The target is a DUF7768 domain-containing protein.

Target sequence: MPKRKNYRTMVYICSPFLGDEAGNIEKAKYYCRVAVDRGFMPVASHLLYPQFMDDLTEREVAMQMALVLMGKCEEVWVIGKTISAGMAIEIEQAEYWHKRIRYFDEQMKELIDD

Starting minibinder sequence: MSQRKLLRRILEFLRKQGYTPEVLVEQPELADEILKKAQEAGRKASKEGASDEEITRAAEAAAQAVIDAYEEENQ

Backbone model:
Amino acid sequence: MPKRKNYRTMVYICSPFLGDEAGNIEKAKYYCRVAVDRGFMPVASHLLYPQFMDDLTEREVAMQMALVLMGKCEEVWVIGKTISAGMAIEIEQAEYWHKRIRYFDEQMKELIDD
Amino acid sequence: MSQRKLLRRILEFLRKQGYTPEVLVEQPELADEILKKAQEAGRKASKEGASDEEITRAAEAAAQAVIDAYEEENQ
Repeated sequence: MPKRKNYRTMVYICSPFLGDEAGNIEKAKYYCRVAVDRGFMPVASHLLYPQFMDDLTEREVAMQMALVLMGKCEEVWVIGKTISAGMAIEIEQAEYWHKRIRYFDEQMKELIDD
Repeated sequence: MSQRKLLRRILEFLRKQGYTPEVLVEQPELADEILKKAQEAGRKASKEGASDEEITRAAEAAAQAVIDAYEEENQ
């Protein structure tokens, strides 16, 4: 079926969460704001599931649901120069699915391979 | 060396040590320390103009140091 006229490319925001959870949530909001400003539809599991799920006791279920969301997105945007273990799982799965993966610094400047 | 290549080499090394991403997620503080130290060491070596092999060795050494400290504490 054709896409709607105002369709935005869905992009999964792959960014850190554990450690400084509050700070990482604020950063994810910024990444999403930039994605919207650039005409994309950001999907950020870190802004969704912590609203109603416990990260410690429900981590595996939350990760599986995040992977489902990522599977629905056309692109995966990896933000930051230090990749966490959770991000590594998402990246490996995205590579397995042959998703377009783009890498950005925390200022949302796209990183170019050497 | 690109960020993608560095991560891949770190993850390959960690798999040989028994630390797959799935294992690491179950120990989040250890996982983040290993990955942080390895990536920082690799980036530092890259900024200093090291070869890809030297960058890889620096990252691997940093990862191994964290693993060794953890295993010593838990033996």

All structures and binding effects here are computed predictions, and none is an experimental measurement.

## Step 1: R4E and L7F

Is predicted binding worse or better with binder mutations R4E and L7F? Worse. Phe7 keeps leucine's contact with target Ile83 and adds Ala88. Glu4 still touches target Tyr103 but brings a negative charge near Glu95. Repulsion may contribute, though either mutation could be responsible. The starting sequence remains the working design, which changes only when a step improves on it.

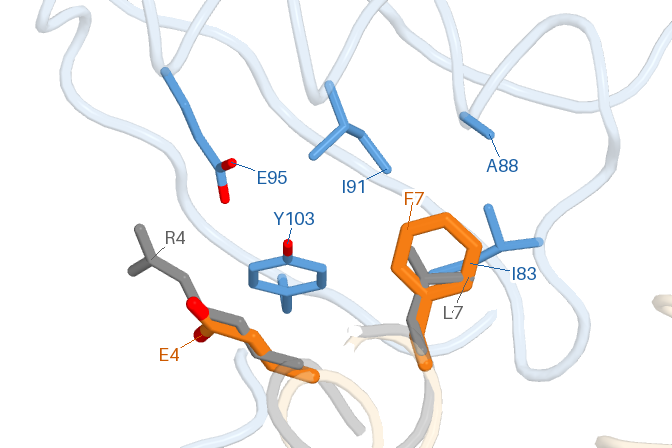
R4E and L7F near target Ile83, Glu95 and Tyr103, with old side chains gray, new ones orange and target residues blue. In every panel, a dashed line is a polar contact in that particular model; a bond that most other predictions lack is treated as absent in the text.

## Step 2: L7G and L35V

Would the L7G, L35V variant lose grip on the target? Yes, its predicted grip loosens greatly. Gly7 hardly reaches target Ile83, and Val35 keeps target Ala85 but loses Ser84. The binder shifts, and its Gln3 loses hydrogen bonds to the target backbone. Shortening both leucines probably leaves too little nonpolar bulk to seat the helices.

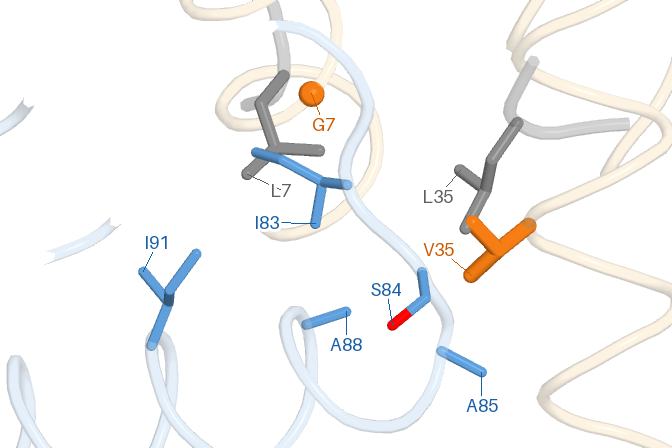
L7G and L35V beside target Ile83, Ser84 and Ala85.

## Step 3: Q3A and K37E

Would the Q3A, K37E variant bind less well than the working design? No, it is predicted to bind about as well. Ala3 gives up glutamine's hydrogen bonds to the backbone of target Gly80 and Lys81, which suggests they are dispensable. Binder position 37 makes no lasting target contact either way. Neither mutation is kept.

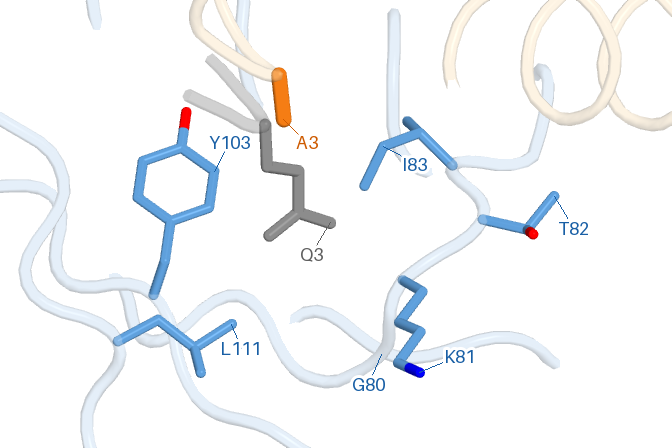
Q3A near target Gly80, Lys81 and Tyr103.

## Step 4: S2K and L35V

If S2K and L35V were the only changes, would binding stay the same? No, it is predicted to fall sharply. Ser2 normally rests against target Asp113, and Leu35 against target Ser84 and Ala85. The variant cannot be placed reliably on the target, so contacts cannot show which mutation matters.

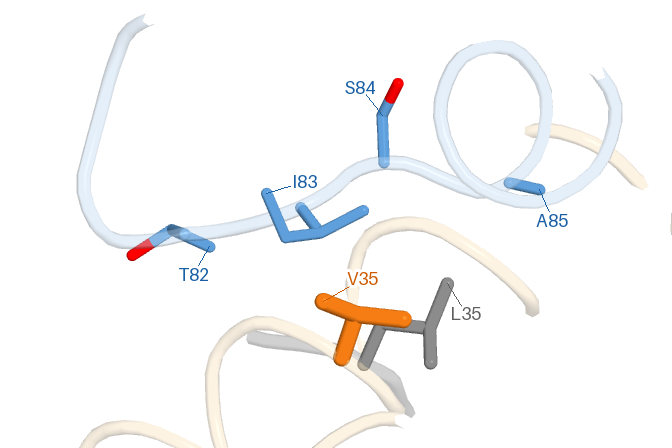
L35V near target Ser84 and Ala85, with the variant laid onto the earlier design's pose.

## Step 5: L7K

Does L7K make predicted binding worse or better? Far worse, with no dependable bound arrangement. Leu7 lies against the hydrocarbon side chain of target Ile83. Lysine would probably have to shed water from its charged tip to occupy that nonpolar spot, which is costly.

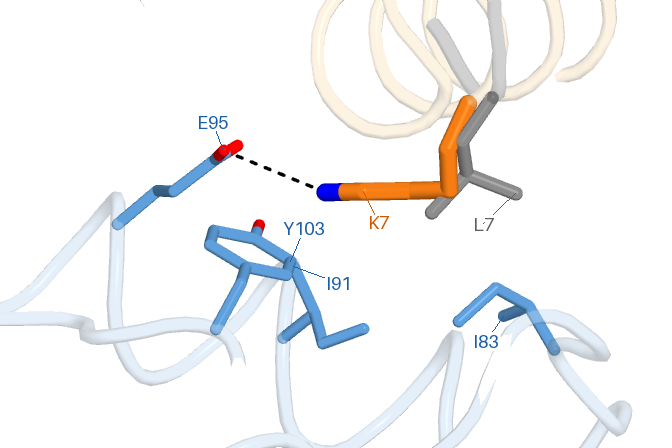
L7K near target Ile83, Ile91 and Glu95.

## Step 6: Q39R

Would a Q39R variant lose its hold? Yes, its modelled hold weakens greatly. Gln39 fits against target Thr82 and Ile83 and hydrogen-bonds to the Ile83 backbone. Arginine keeps the bond but loses the packing, and the binder shifts, pulling its Leu35 off target Ser84. The longer side chain seems a poor fit here.

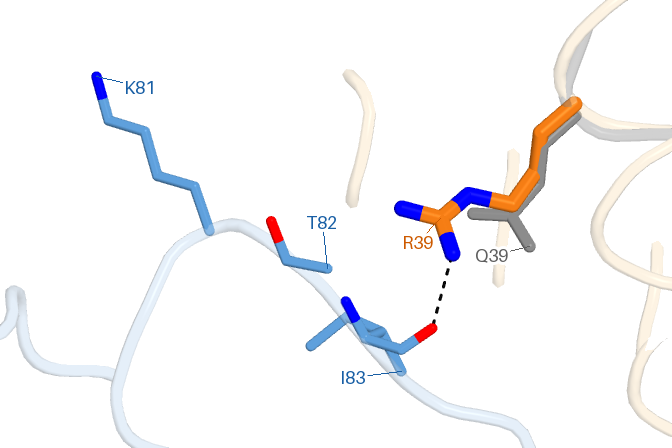
Q39R near target Lys81, Thr82 and Ile83, with the old binder laid onto the new pose.

## Step 7: L7G

Would a variant with only L7G bind less well? Yes, it is predicted to bind far less well, and its position on the target becomes uncertain. Glycine has no side chain to cover target Ile83 and may also destabilize the first helix. This mutation alone could account for the loss in step 2.

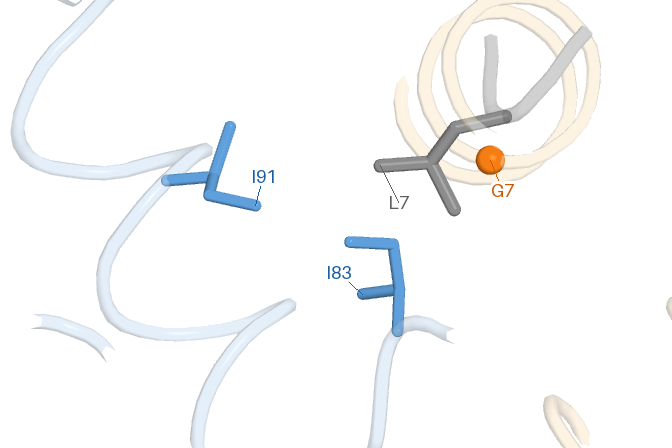
L7G beside target Ile83 and Ile91.

## Step 8: V25F

With V25F as the only difference, would binding remain the same? No, it is predicted to increase. On the second helix, Val25 touches target Ala85 and Ile89. Phe25 spreads across target Arg59, Glu60, Met63, Gly86 and Ile89, and its backbone hydrogen-bonds to Arg59. Binder Arg8 also gains a salt bridge to target Glu95. The ring apparently covers surface that valine cannot reach. V25F joins the working design.

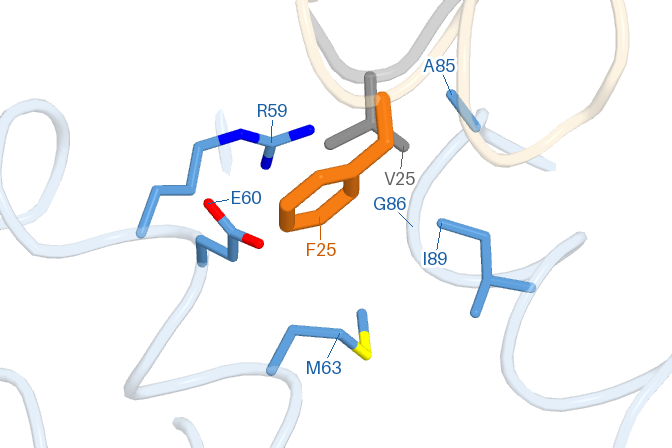
V25F among target Arg59, Glu60, Met63, Gly86 and Ile89.

## Step 9: E26R

Is binding worse or better with E26R? Neither, as the prediction is about unchanged. Glu26 has no consistent target contact, whereas Arg26 forms a salt bridge with target Glu60. Water may compete well enough to cancel that pair's benefit. The mutation is set aside.

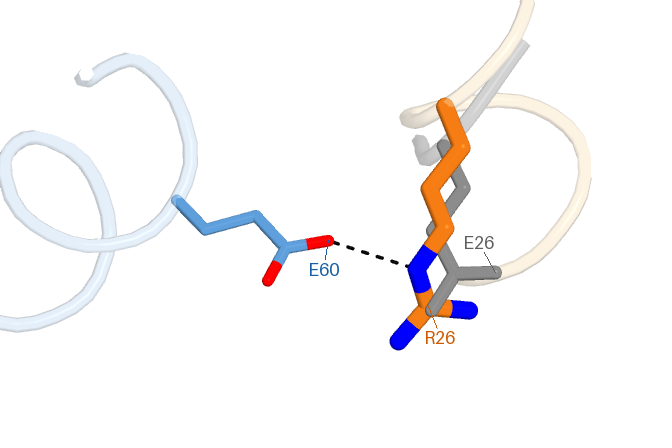
E26R beside target Glu60.

## Step 10: Q39N

Would Q39N loosen the binder's grip? Yes, the computed grip is weaker. The shorter asparagine still touches target Thr82, but it leaves Ile83 and bonds to the Lys81 backbone instead. Binder Arg43 loses its own bond to that backbone. Keeping the amide seems insufficient without glutamine's reach.

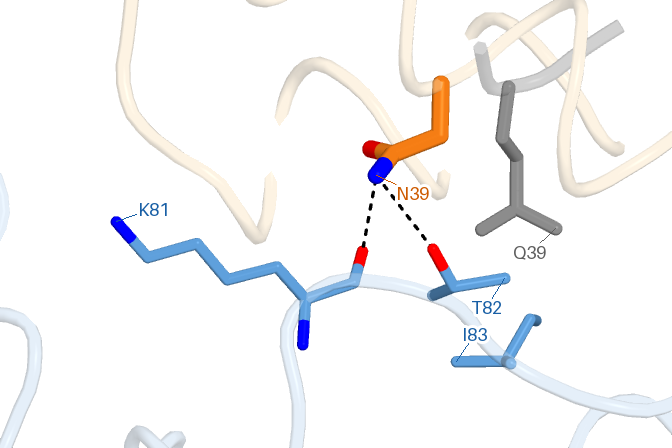
Q39N beside target Lys81, Thr82 and Ile83.

## Step 11: Q3Y and K5L

Would the Q3Y, K5L variant bind less well than the working design? Yes, weaker binding is predicted. Tyr3 trades contacts with target Gly80 and Lys81 for one with Leu111, while binder position 5 has no stable contact before or after. Since alanine is tolerated at position 3, bulk is a likelier problem than lost hydrogen bonds, though K5L may contribute.

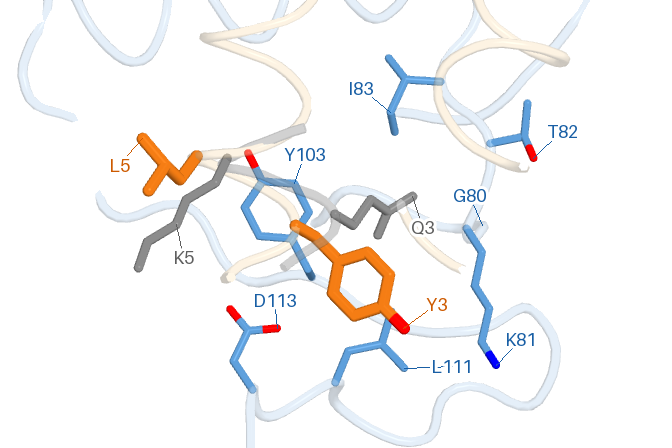
Q3Y and K5L, shown with target Gly80, Lys81 and Leu111.

## Step 12: Q3W

If Q3W were the sole change, would binding hold steady? No, it is predicted to drop steeply. Trp3 touches target Gly80, Lys81 and Leu111 without glutamine's hydrogen bonds, and binder Phe25 loses contact with target Gly86. A large ring here may keep the rest of the interface from settling.

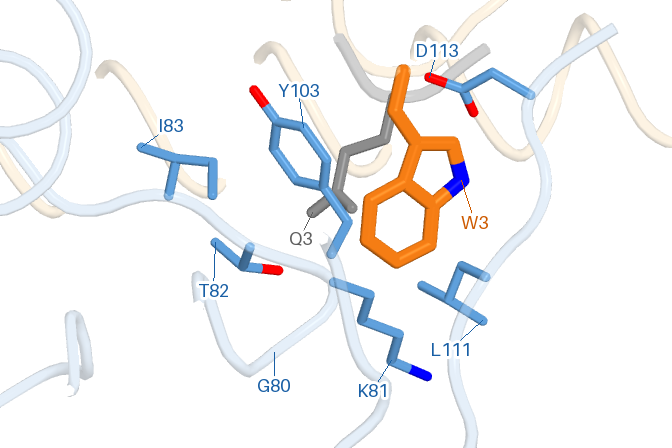
Q3W near target Gly80, Lys81 and Leu111.

## Step 13: L7F and K37E

Is modelled binding worse or better with L7F and K37E? Worse. Phe7 adds target Ala88 and Ile91 to leucine's contact with Ile83, and binder position 37 still makes no lasting contact, so the contacts do not explain the loss. Both variants carrying L7F fall behind, hinting that the ring fits awkwardly, but neither isolates it.

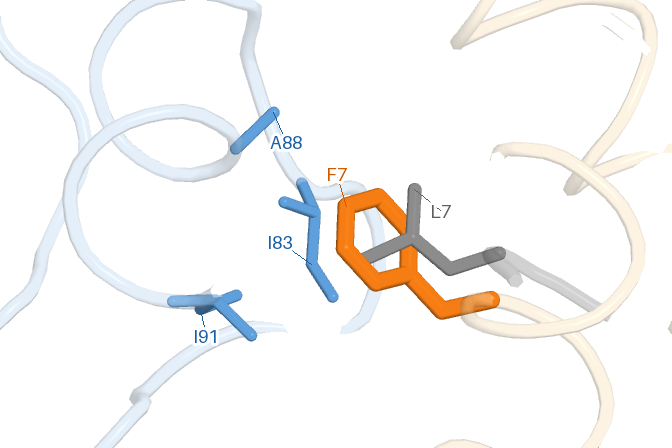
L7F beside target Ile83, Ala88 and Ile91.

## Step 14: R4Q and F25D

Would the R4Q, F25D variant lose grip? Yes, its grip is expected to loosen. Gln4 stays against target Tyr103 but lacks the salt bridge that Arg4 now makes with target Glu95. Asp25 forms a salt bridge with target Arg59 and still touches Ile89, yet loses Glu60, Met63 and Gly86. A charge pair may be poor compensation for the ring's broad packing, although the two mutations' effects cannot be separated.

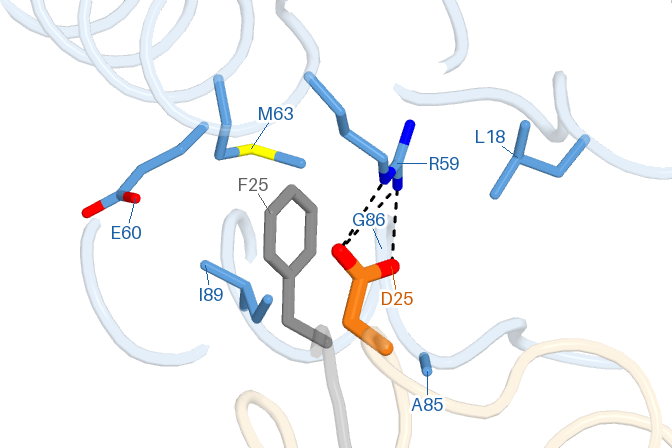
F25D among target Arg59, Met63, Gly86 and Ile89.

## Step 15: R43E

Would the R43E variant bind less well? Yes, far less well in the prediction. On the third helix, Arg43 lies along target Lys81 and hydrogen-bonds to its backbone and to Thr82. Glu43 only grazes target Lys81. Glutamate is shorter and cannot donate hydrogen bonds as arginine does, which probably explains the loss.

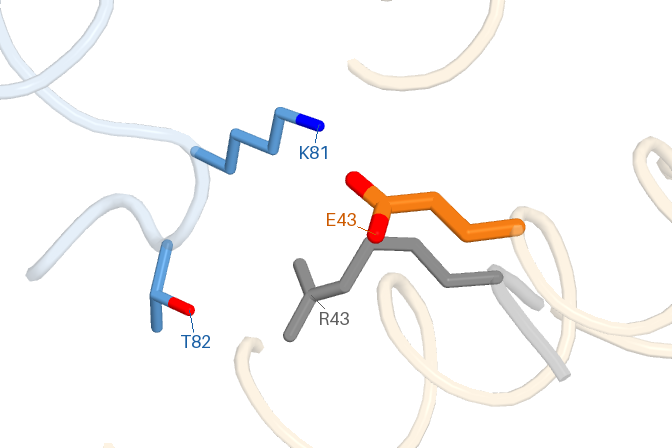
R43E beside target Lys81 and Thr82.

## Step 16: D32P

Would binding stay the same with D32P alone? No, it is predicted to increase. Asp32 hydrogen-bonds to the backbone of target Ala85, while Pro32 has no persistent target contact. Elsewhere, binder Pro21 gains contact with target Ala88 and Ile89, binder Glu22 meets target Ile89, and binder Pro28 leaves target Leu18. Proline may stiffen the start of the third helix and so help position the second. D32P joins V25F in the working design.

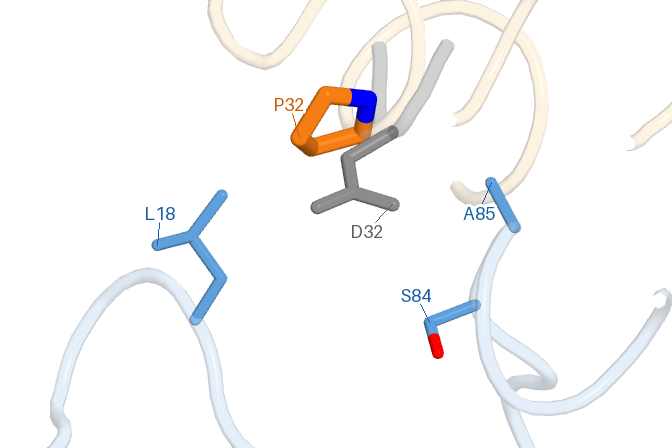
D32P near target Leu18, Ser84 and Ala85.

## Step 17: Q39M

Is predicted binding worse or better with Q39M? Much worse, and no trustworthy placement emerges. Methionine is close to glutamine in size but lacks the amide that bonds to the backbone of target Ile83. Together with Q39R and Q39N, this suggests that both length and hydrogen bonding matter here.

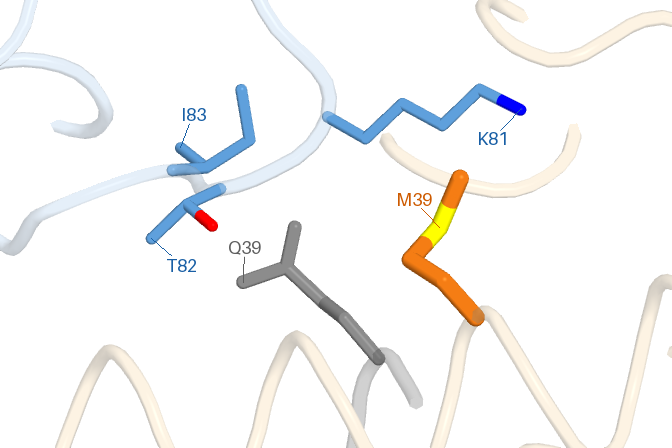
Q39M near target Lys81, Thr82 and Ile83.

## Step 18: Q3V and R8H

Would the Q3V, R8H variant lose its hold on the target? No, its predicted hold tightens. Val3 gives up glutamine's hydrogen bonds but still touches target Lys81 and Tyr103 and adds Ile83. His8 replaces a salt bridge to target Glu95 with a hydrogen bond, and binder Pro21 loses contact with target Glu92. Compact, nonpolar valine plausibly suits its surroundings, but either mutation could supply the gain. Both are kept.

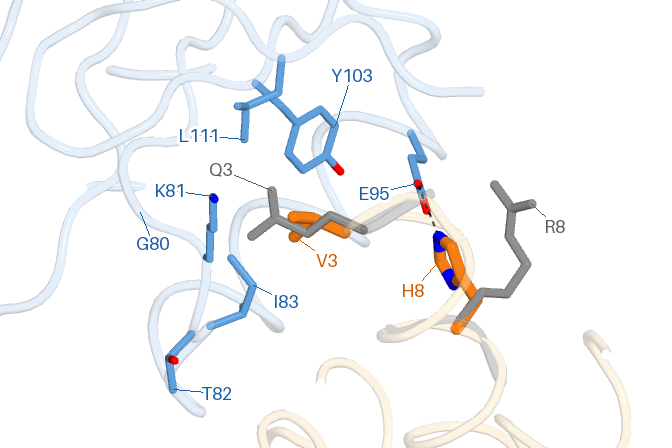
Q3V and R8H near target Lys81, Ile83, Glu95 and Tyr103.

## What the target favors

The best design carries Q3V, R8H, V25F and D32P. It is predicted to bind far better than the starting design, and its interface is modelled with confidence.

Final sequence: MSVRKLLHRILEFLRKQGYTPEVLFEQPELAPEILKKAQEAGRKASKEGASDEEITRAAEAAAQAVIDAYEEENQ

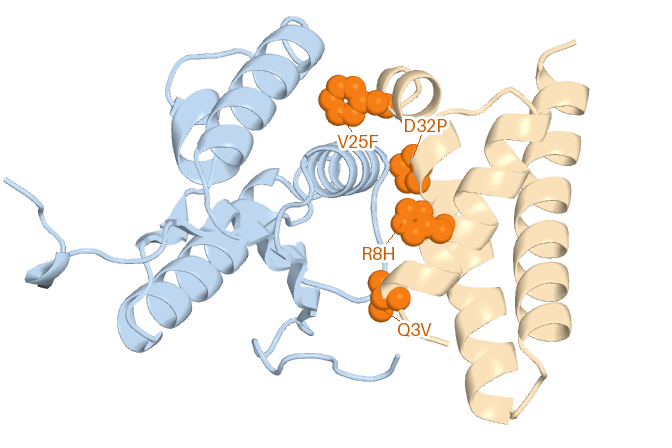
The final complex, with the target pale blue, the binder pale orange and side chains that differ from the start as orange spheres.

On the binder's first helix, the predictions favor leucine at position 7, against target Ile83 and Ile91. Glycine and lysine do badly there, and phenylalanine is suspect. Position 3 appears to accept modest side chains such as valine, but not large aromatic rings. Binder Leu11 rests on target Ala88 and Glu92, and binder Arg15 pairs with that glutamate, though neither position is varied.

On the second helix, the predictions favor phenylalanine at position 25, spanning target Arg59, Met63 and Ile89. On the third, they favor proline at position 32, apparently for indirect support, and keeping Leu35 against target Ser84 and Ala85 looks prudent. The target loop from Lys81 to Ile83 calls for well-matched hydrogen-bonding partners, binder Gln39 and Arg43, and every replacement tried weakens predicted binding. An extra salt bridge or a larger side chain does not by itself promise a predicted gain, since size and chemistry have to suit the patch of target that each position faces.